Antibody Fv designs against archaeal NusA

The target is the probable transcription termination protein NusA from Archaea: MRKVVLDTKTMQTIALFEKQTRAAIKDCIVTDDQVVFIVEEGEIAKAIGKGGSNVRELERRLRKRIRVIEFSPTLERFVLNVISPLEVKSIRVDGDKVFLDAKDLKTRGLLIGRGASNLRFFESIIKRYYPIEELRVS

The starting Fv, with heavy (H:) and light (L:) chains each numbered sequentially: VH: EVQLVQSGAEVKKPGASVKVSCKASGYNFGLYQIHWVRQAPGQGLEWIGGIYPRYGVEVYRRKFQGRVTMTADTSTSTVYMELSSLRSEDTAVYYCARILFDGSNPVWGQGTLVTVSS VL: DVQVTQSPSSLSASVGDRVTITCRSSQSSLDADGYNYLSWYLHKPGKAPQLLIYEASKRASGVPDRFSGSGSGTDFTLTISSLQPEDFATYYCMQNLETPYTFGQGTKVEIK

The two are predicted to dock like this:
């Protein structure tokens, strides 16, 4: 269970998203270079819009890149949604750790990112909803 | 550094299809749109359409609707543009480009010549 | 759809000349966010298009200050204050307010 701590910017960003997309939003995370919207299960197509129209309009208005992630009530599906469109061969959950088996060396590099920046970002999103200790790429 | 590298020149007959590839490197492939622009001999630049790779959604200029298909393969960071029912007026250099929402810092592929002749 | 019309379609000029190219948009390129979504490109045969100006008046990185853009709404101008040998090319304005993105028909700048 996660409590949303809302500042004025985040509240205004949520309001804009709901007005633009009419999608049921679950969460909003604002970073320096992007805004991450987590939408309820089944709401991803509405959030994106035809031809990406909603994402494009939000990018223009917020002057940040937009990432939309569909929530899932299962850990493995949510991990897949968070790392999308990157693909893995398998996901293994061992206690509080989640292991991603990257399909090739290039995908492994993309999952990790420079200085593990992507991996830590994905991990931070997952930790908002699931009590995992660590996300790893093998 | 950000790069877009396109497949090589193609020669096709009227009625055929062509599929041009655009391989991206140096950035987070899924977070940016890729657009396709062409220039026929003696003509100006013409936008064909764009794709948002993360979501697999596309938008096309109406005159190409029904003849163009854009796809993305995240595992290879590659976008494809396929144009079917080719006509002689489709002879052009085809460019892929990463064009940001504000128009800044575009990255262009080197271009792919597609020649349609009998 | 937004139509973009350039003038002139071609011109002849000498090195050192001041060159002015205009672009008119069929609807305002100024969005509610206060920005004009209008760009200027330079294009030479065999090369990819090169961005000169974005958001109507902002020079792209590495573009010499002899290139300037002005205008807002529907009327835009690219100015080359003192034409150099490398500036003989075709110039395009492009609107990126909404899809389909549209280019002007081009202005060919030729050596006199």
């Amino acid at each position: 269970m996660r409590k949303v701590v809302l500042d004025t910017k985040t509240m205004q960003t949520i309001a804009l998203f709901e007005k633009q997309t009419r999608a049921a939003i679950k969460d909003c995370i604002v970073t320096d270079d992007q805004v991450v919207f987590i939408v309820e299960e089944g709401e991803i197509a509405k959030a994106i819009g035809k031809g990406g129209s909603n994402v494009r309009e939000l990018e223009r208005r917020l002057r940040k890149r937009i990432r939309v992630i569909e929530f899932s009530p299962t850990l493995e599906r949510f991990v897949l949604n968070v790392i999308s469109p990157l693909e893995v061969k398998s996901i293994r959950v061992d206690g509080d750790k989640v292991f991603l088996d990257a399909k090739d060396l290039k995908t492994r590099g993309l999952l990790i990112g420079r200085g593990a920046s992507n991996l830590r970002f994905f991990e931070s999103i997952i930790k908002r909803y699931y009590p995992i200790e660590e996300l790893r790429v093998s | 550094e950000v790069q877009l590298v396109q497949s090589g020149a193609e020669v096709k007959k009227p009625g055929a299809s062509v599929k041009v590839s655009c391989k991206a490197s140096g950035y987070n492939f899924g977070l940016y749109q890729i657009h396709w622009v062409r220039q026929a001999p003696g003509q100006g630049l013409e936008w064909i359409g764009g794709i948002y790779p993360r979501y697999g959604v596309e938008v096309y200029r109406r005159k190409f609707q029904g003849r163009v298909t854009m796809t993305a393969d995240t595992s290879t960071s590659t976008v494809y543009m396929e144009l079917s029912s080719l006509r002689s007026e489709d002879t052009a250099v085809y460019y892929c480009a990463r064009i940001l929402f504000d128009g800044s810092n575009p990255v262009w592929g080197q271009g792919t010549l597609v020649t349609v002749s009998s | 759809d937004v139509q973009v019309t350039q003038s002139p379609s071609s011109l002849s000029a000498s090195v050192g000349d001041r060159v002015t190219i205009t672009c008119r948009s069929s609807q305002s390129s100024l969005d509610a966010d206060g920005y004009n979504y209008l760009s200027w490109y330079l294009h030479k045969p065999g090369k990819a298009p090169q961005l000169l100006i974005y958001e109507a008046s902002k020079r792209a990185s590495g573009v010499p200050d002899r290139f300037s853009g002005s205008g807002s709404g529907t009327d835009f101008t690219l100015t080359i204050s003192s034409l150099q040998p490398e500036d003989f090319a075709t110039y395009y304005c492009m609107q990126n307010l909404e899809t389909p993105y549209t280019f002007g028909q081009g202005t060919k700048v030729e050596i006199k």

All structures and binding effects here come from computation, not measurement.

1. What does H:Y52R+H:Y55W mean for binding to NusA? Prediction: Greatly reduced binding. In the starting design, H:Tyr52 rests on NusA's Val55 and hydrogen-bonds to its Glu59. H:Tyr55 lies against the target's Ile48, Val55 and Val68 and hydrogen-bonds to the Val68 backbone. The variant cannot be placed reliably, and neither substitution can be blamed alone. The start remains the working design.

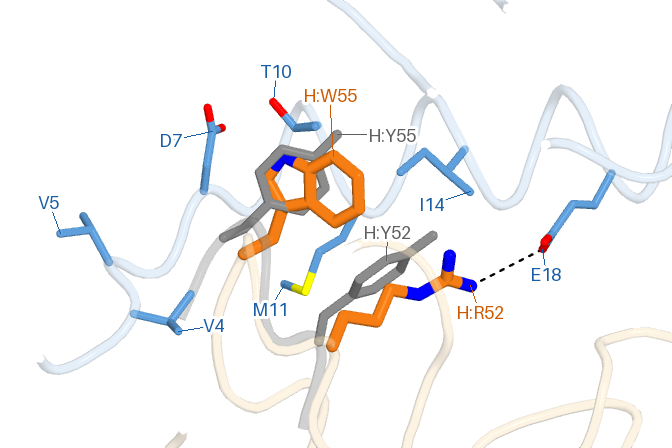
H:Y52R+H:Y55W with NusA's Val4, Asp7, Met11 and Ile14, the old binder overlaid on the new pose, with old side chains gray, new ones orange and target residues blue. Only one of the repeated predictions is pictured each time, with dashes for its possible hydrogen bonds; the discussion ignores those that don't recur across predictions.

2. Does L:D31Y improve complementarity at the interface? Prediction: No, binding worsens sharply. L:Asp31 forms a salt bridge with NusA's Arg60, although it also sits near the target's Glu57. The tyrosine's contacts are uncertain, but losing a negative charge beside an arginine is a plausible cost.

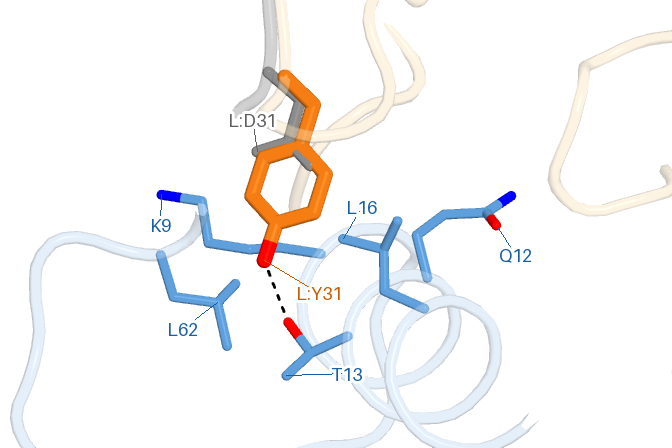
L:D31Y in overlay, with NusA's Lys9, Gln12, Leu16 and Leu62.

3. Does H:Y52F affect how the antibody binds? Prediction: It seems to, as binding weakens greatly. Phenylalanine keeps the ring but lacks the hydroxyl that bonds to NusA's Glu59. No dependable pose emerges, yet so small a chemical change suggests that this hydrogen bond matters.

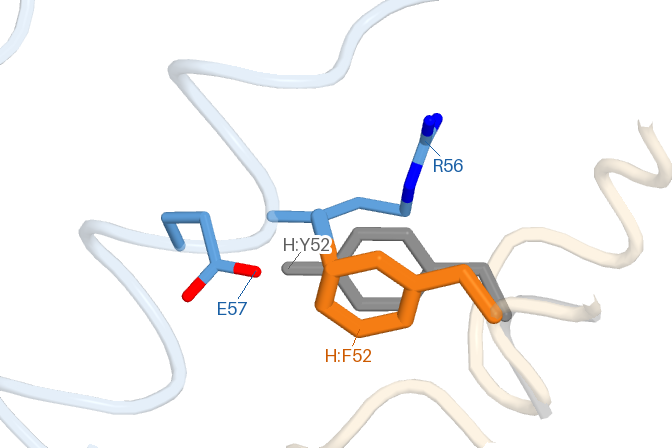
H:Y52F in overlay, with NusA's Arg56 and Glu57.

4. What is the binding consequence of H:Y55F? Prediction: Much weaker binding. H:Tyr55 combines hydrophobic packing with a hydrogen bond to the backbone of NusA's Val68, in a strand. The variant's placement is unresolved, but the missing hydroxyl probably helps anchor the ring on this patch.

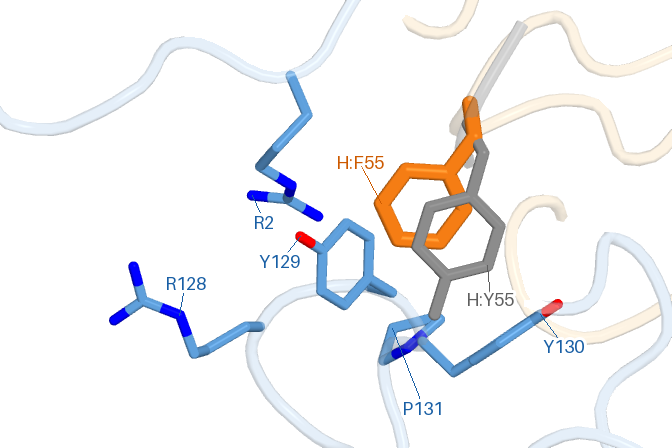
H:Y55F in overlay, with NusA's Arg2, Arg128, Tyr129 and Tyr130.

5. Does H:R54S+L:L97H make a better fit? Prediction: No, binding is far worse. H:Arg54 leans on NusA's Pro85 and like-charged Arg67 and hydrogen-bonds to its Ser84 backbone, while L:Leu97 touches the target's Arg60. Lost packing at either site could be responsible, but the new contacts are unclear and the two effects cannot be separated.

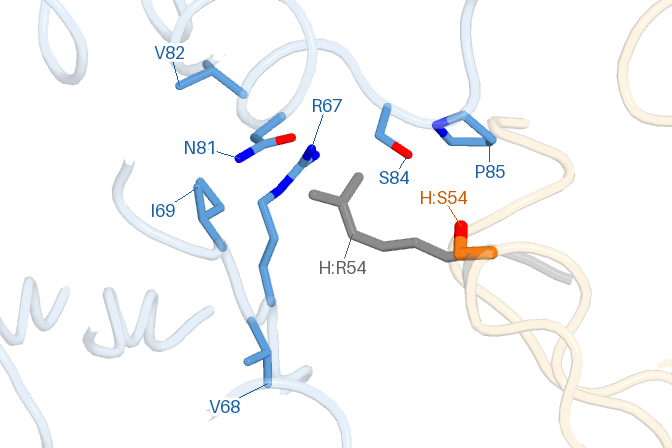
H:R54S with NusA's Arg67, Ser84 and Pro85.

6. Does H:D102L make a difference to binding? Prediction: It seems to, with a large loss. H:Asp102 is one of three acidic residues, with L:Asp33 and L:Glu55, that pair with NusA's Arg63. Leucine cannot form that salt bridge, which may explain why no convincing complex emerges.

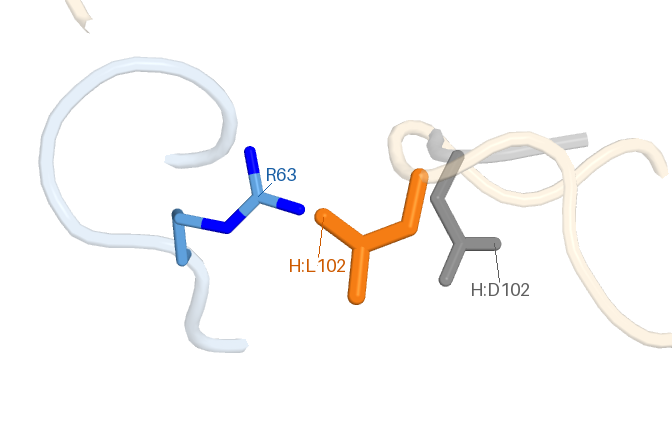
H:D102L with NusA's Arg63.

7. What does H:L31D do to binding? Prediction: Greatly enhanced binding. H:Leu31, in CDR-H1, only grazes NusA's Glu59, Arg65 and Arg67. Aspartate settles against Arg65 and forms salt bridges with both arginines, so a carboxylate appears to suit this basic strand much better than a hydrocarbon does. Elsewhere, H:Gln33 and H:Phe101 gain packing with the target's Arg56 and Lys64 respectively, L:Asp33 pairs with its Arg61, and L:Asp31 no longer crowds its Glu57. This becomes the working design.

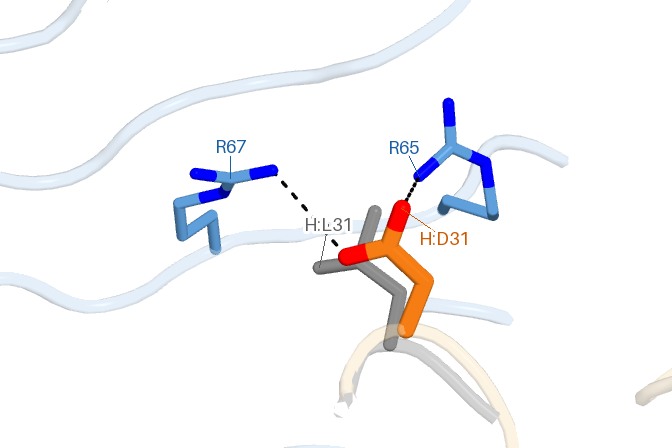
H:L31D with NusA's Arg65 and Arg67.

8. Does L:D31K+L:Y35V improve complementarity? Prediction: No, binding worsens. L:Asp31 now only brushes NusA's Arg60; lysine gains a salt bridge to the target's Glu57 but brings positive charge near Arg60. L:Tyr35 lies against NusA's Arg63, which the shorter valine hardly reaches. The salt bridge from L:Asp33 to Arg61 and the hydrogen bond from L:Tyr37 to Arg63 also disappear. These costs seem to outweigh the new ion pair, though each substitution's share is unknown.

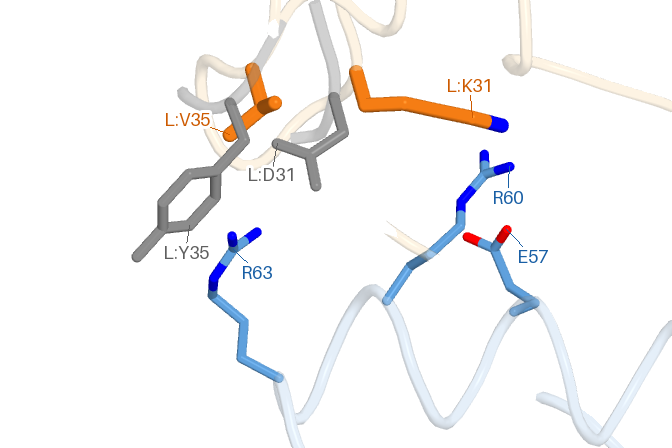
L:D31K+L:Y35V with NusA's Glu57, Arg60 and Arg63.

9. Does H:V57L affect binding? Prediction: Apparently so, as binding falls steeply. H:Val57, in CDR-H2, fits against NusA's Ile48 and Gly51. Leucine is also hydrophobic but reaches farther, and may lack room so near the target's backbone. Without a trustworthy pose, that explanation stays tentative.

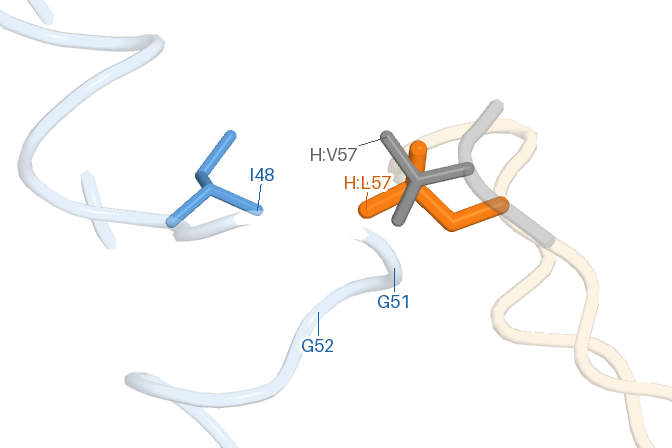
H:V57L with NusA's Ile48, Gly51 and Gly52.

10. What follows for binding from H:Y55R? Prediction: Greatly reduced binding. The tyrosine covers NusA's Ile48 and Val68 and still bonds to the Val68 backbone. Where arginine would sit is uncertain, but a flexible, charged chain presumably replaces that ring and hydroxyl poorly.

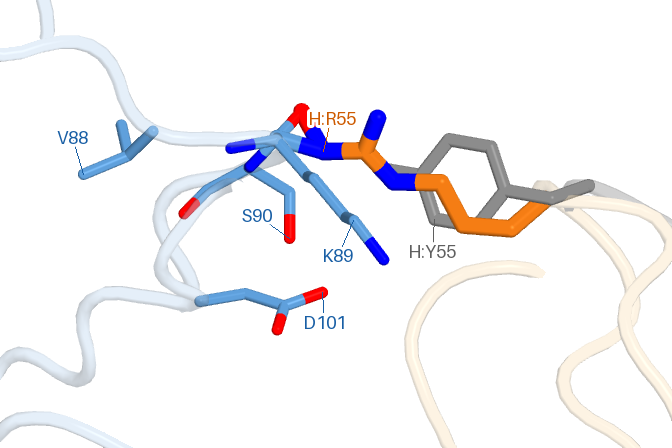
H:Y55R in overlay, with NusA's Val88, Lys89, Ser90 and Asp101.

11. Does L:A32E improve the match to NusA? Prediction: Yes, binding improves. L:Ala32, in CDR-L1, makes no lasting contact. Glutamate reaches a target helix, forming a salt bridge with Arg60 and resting against Arg61, which apparently outweighs having Glu57 nearby. H:Tyr55 regains contact with NusA's Val55, while the packing that H:Gln33 and H:Phe101 gain in design 7 is lost. The working design now carries H:L31D+L:A32E.

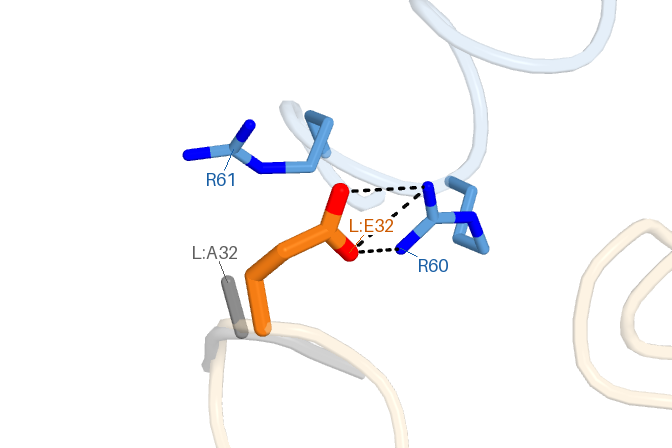
L:A32E with NusA's Arg60 and Arg61.

12. Does H:Y55N alter how the antibody binds? Prediction: It seems to, as binding becomes far weaker. Asparagine can hydrogen-bond, but is probably too short to reach NusA's Val68 backbone and cover Ile48, Val55 and Val68 as tyrosine does. Its own contacts cannot be assigned with confidence.

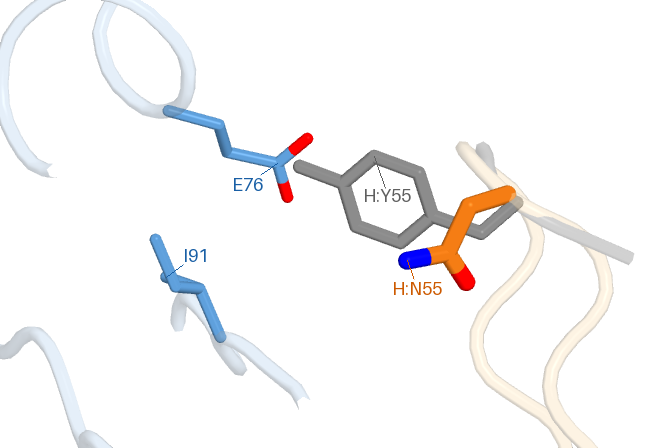
H:Y55N in overlay, with NusA's Glu76 and Ile91.

13. What is the consequence of H:F101W? Prediction: Reduced binding. H:Phe101, in CDR-H3, sits against NusA's Glu59 and Arg63, and tryptophan touches the same residues. The larger ring may fit less comfortably, but the contacts do not explain the loss.

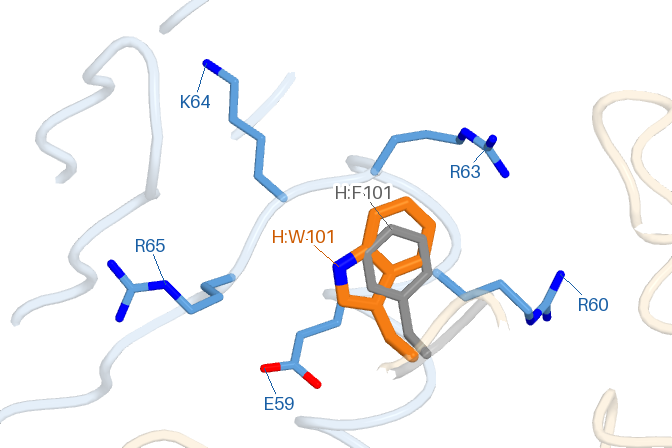
H:F101W with NusA's Glu59, Arg60, Arg63, Lys64 and Arg65.

14. Does H:Y55F+H:F101Q improve the interface? Prediction: No, binding worsens greatly. The pair removes both the hydroxyl that bonds to NusA's Val68 backbone and the ring that meets its Glu59 and Arg63, leaving no reliable pose. H:Y55F alone is already costly in design 4, so this says little about glutamine.

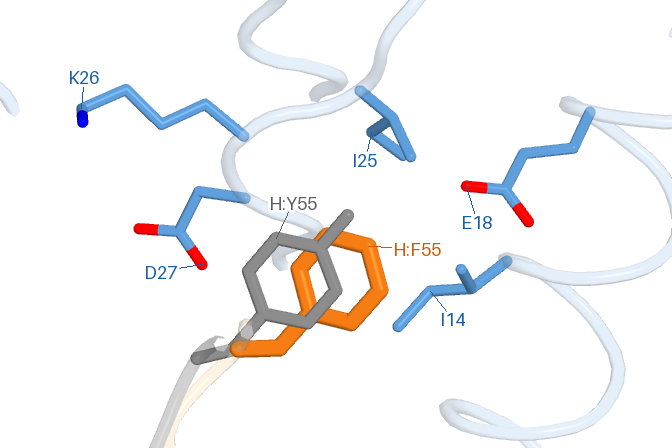
H:Y55F in overlay, with NusA's Ile14, Glu18, Ile25 and Lys26.

15. Does H:R54V affect binding? Prediction: It doesn't appear to. Valine keeps the contact with NusA's Arg67, adds one with Pro85 and removes a like-charge pairing, but gives up the hydrogen bond to the Ser84 backbone. H:Asp31 loses its salt bridge to Arg67, while H:Gln33 and H:Phe101 again meet the target's Arg56 and Lys64. Gains and losses seem to cancel, and the working design keeps H:Arg54.

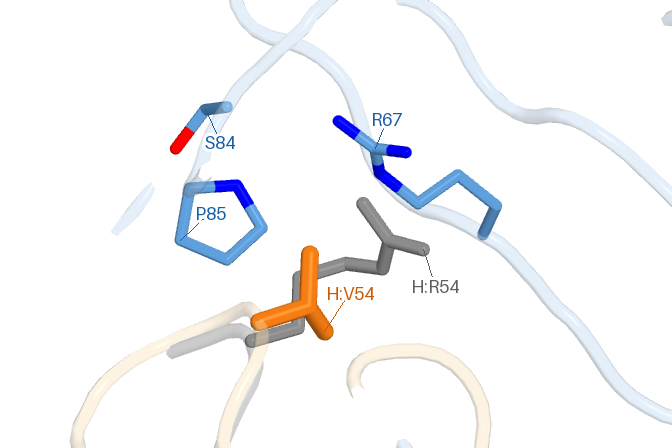
H:R54V with NusA's Arg67, Ser84 and Pro85.

16. What does H:G30L+H:E58P mean for binding? Prediction: Enhanced binding. H:Gly30 has no consistent partner, whereas leucine lies against Pro85 and Leu86 in a NusA loop. H:Pro58, like the glutamate before it, only skims the target's Gly51, and H:Arg54 loses its bond to the Ser84 backbone. The new hydrophobic contact may help, and proline may stiffen CDR-H2, but neither substitution is tested alone. Both enter the working design.

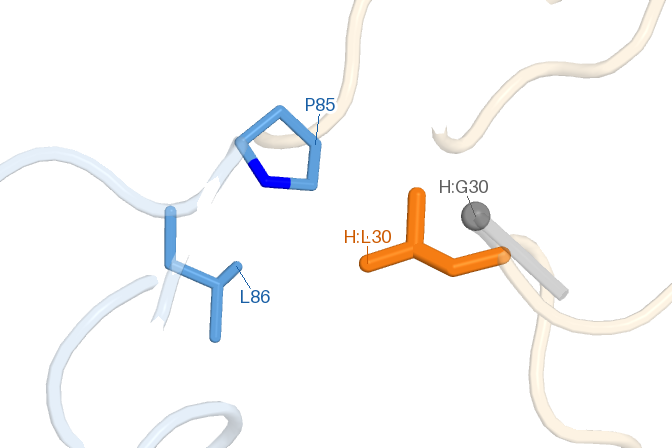
H:G30L with NusA's Pro85 and Leu86.

The best design overall carries H:G30L+H:L31D+H:E58P+L:A32E, has a confidently modelled interface, and is predicted to bind far better than the start: VH: EVQLVQSGAEVKKPGASVKVSCKASGYNFLDYQIHWVRQAPGQGLEWIGGIYPRYGVPVYRRKFQGRVTMTADTSTSTVYMELSSLRSEDTAVYYCARILFDGSNPVWGQGTLVTVSS VL: DVQVTQSPSSLSASVGDRVTITCRSSQSSLDEDGYNYLSWYLHKPGKAPQLLIYEASKRASGVPDRFSGSGSGTDFTLTISSLQPEDFATYYCMQNLETPYTFGQGTKVEIK

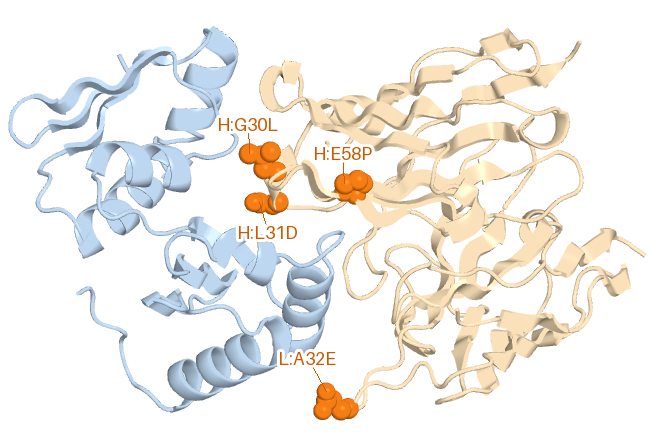
The final complex, with NusA pale blue, the antibody pale orange and the side chains of H:G30L+H:L31D+H:E58P+L:A32E as orange spheres.

What, then, does NusA want from a binder? The predictions favor acidic side chains facing its arginines: H:Asp31 for Arg65 and Arg67, and L:Asp31, L:Glu32 and L:Asp33 for Arg60 and Arg61, with the glutamate pairing with Arg61 in the final model. They also favor keeping H:Asp102, although its starting salt bridge to Arg63 is not among the final contacts. There, H:Phe101, L:Tyr35, L:Tyr37 and L:Glu55 surround that arginine.

Around NusA's hydrophobic Ile48, Val55 and Val68, the predictions favor H:Tyr52 and H:Tyr55, each supplying both a ring and a hydroxyl, beside a compact H:Val57. H:Leu30 against the target's Pro85 and Leu86 is favored together with H:Pro58, while H:Arg54 can give way to valine. They argue against replacing either CDR-H2 tyrosine, even with phenylalanine, removing acids that face arginines, or enlarging H:Val57 or H:Phe101.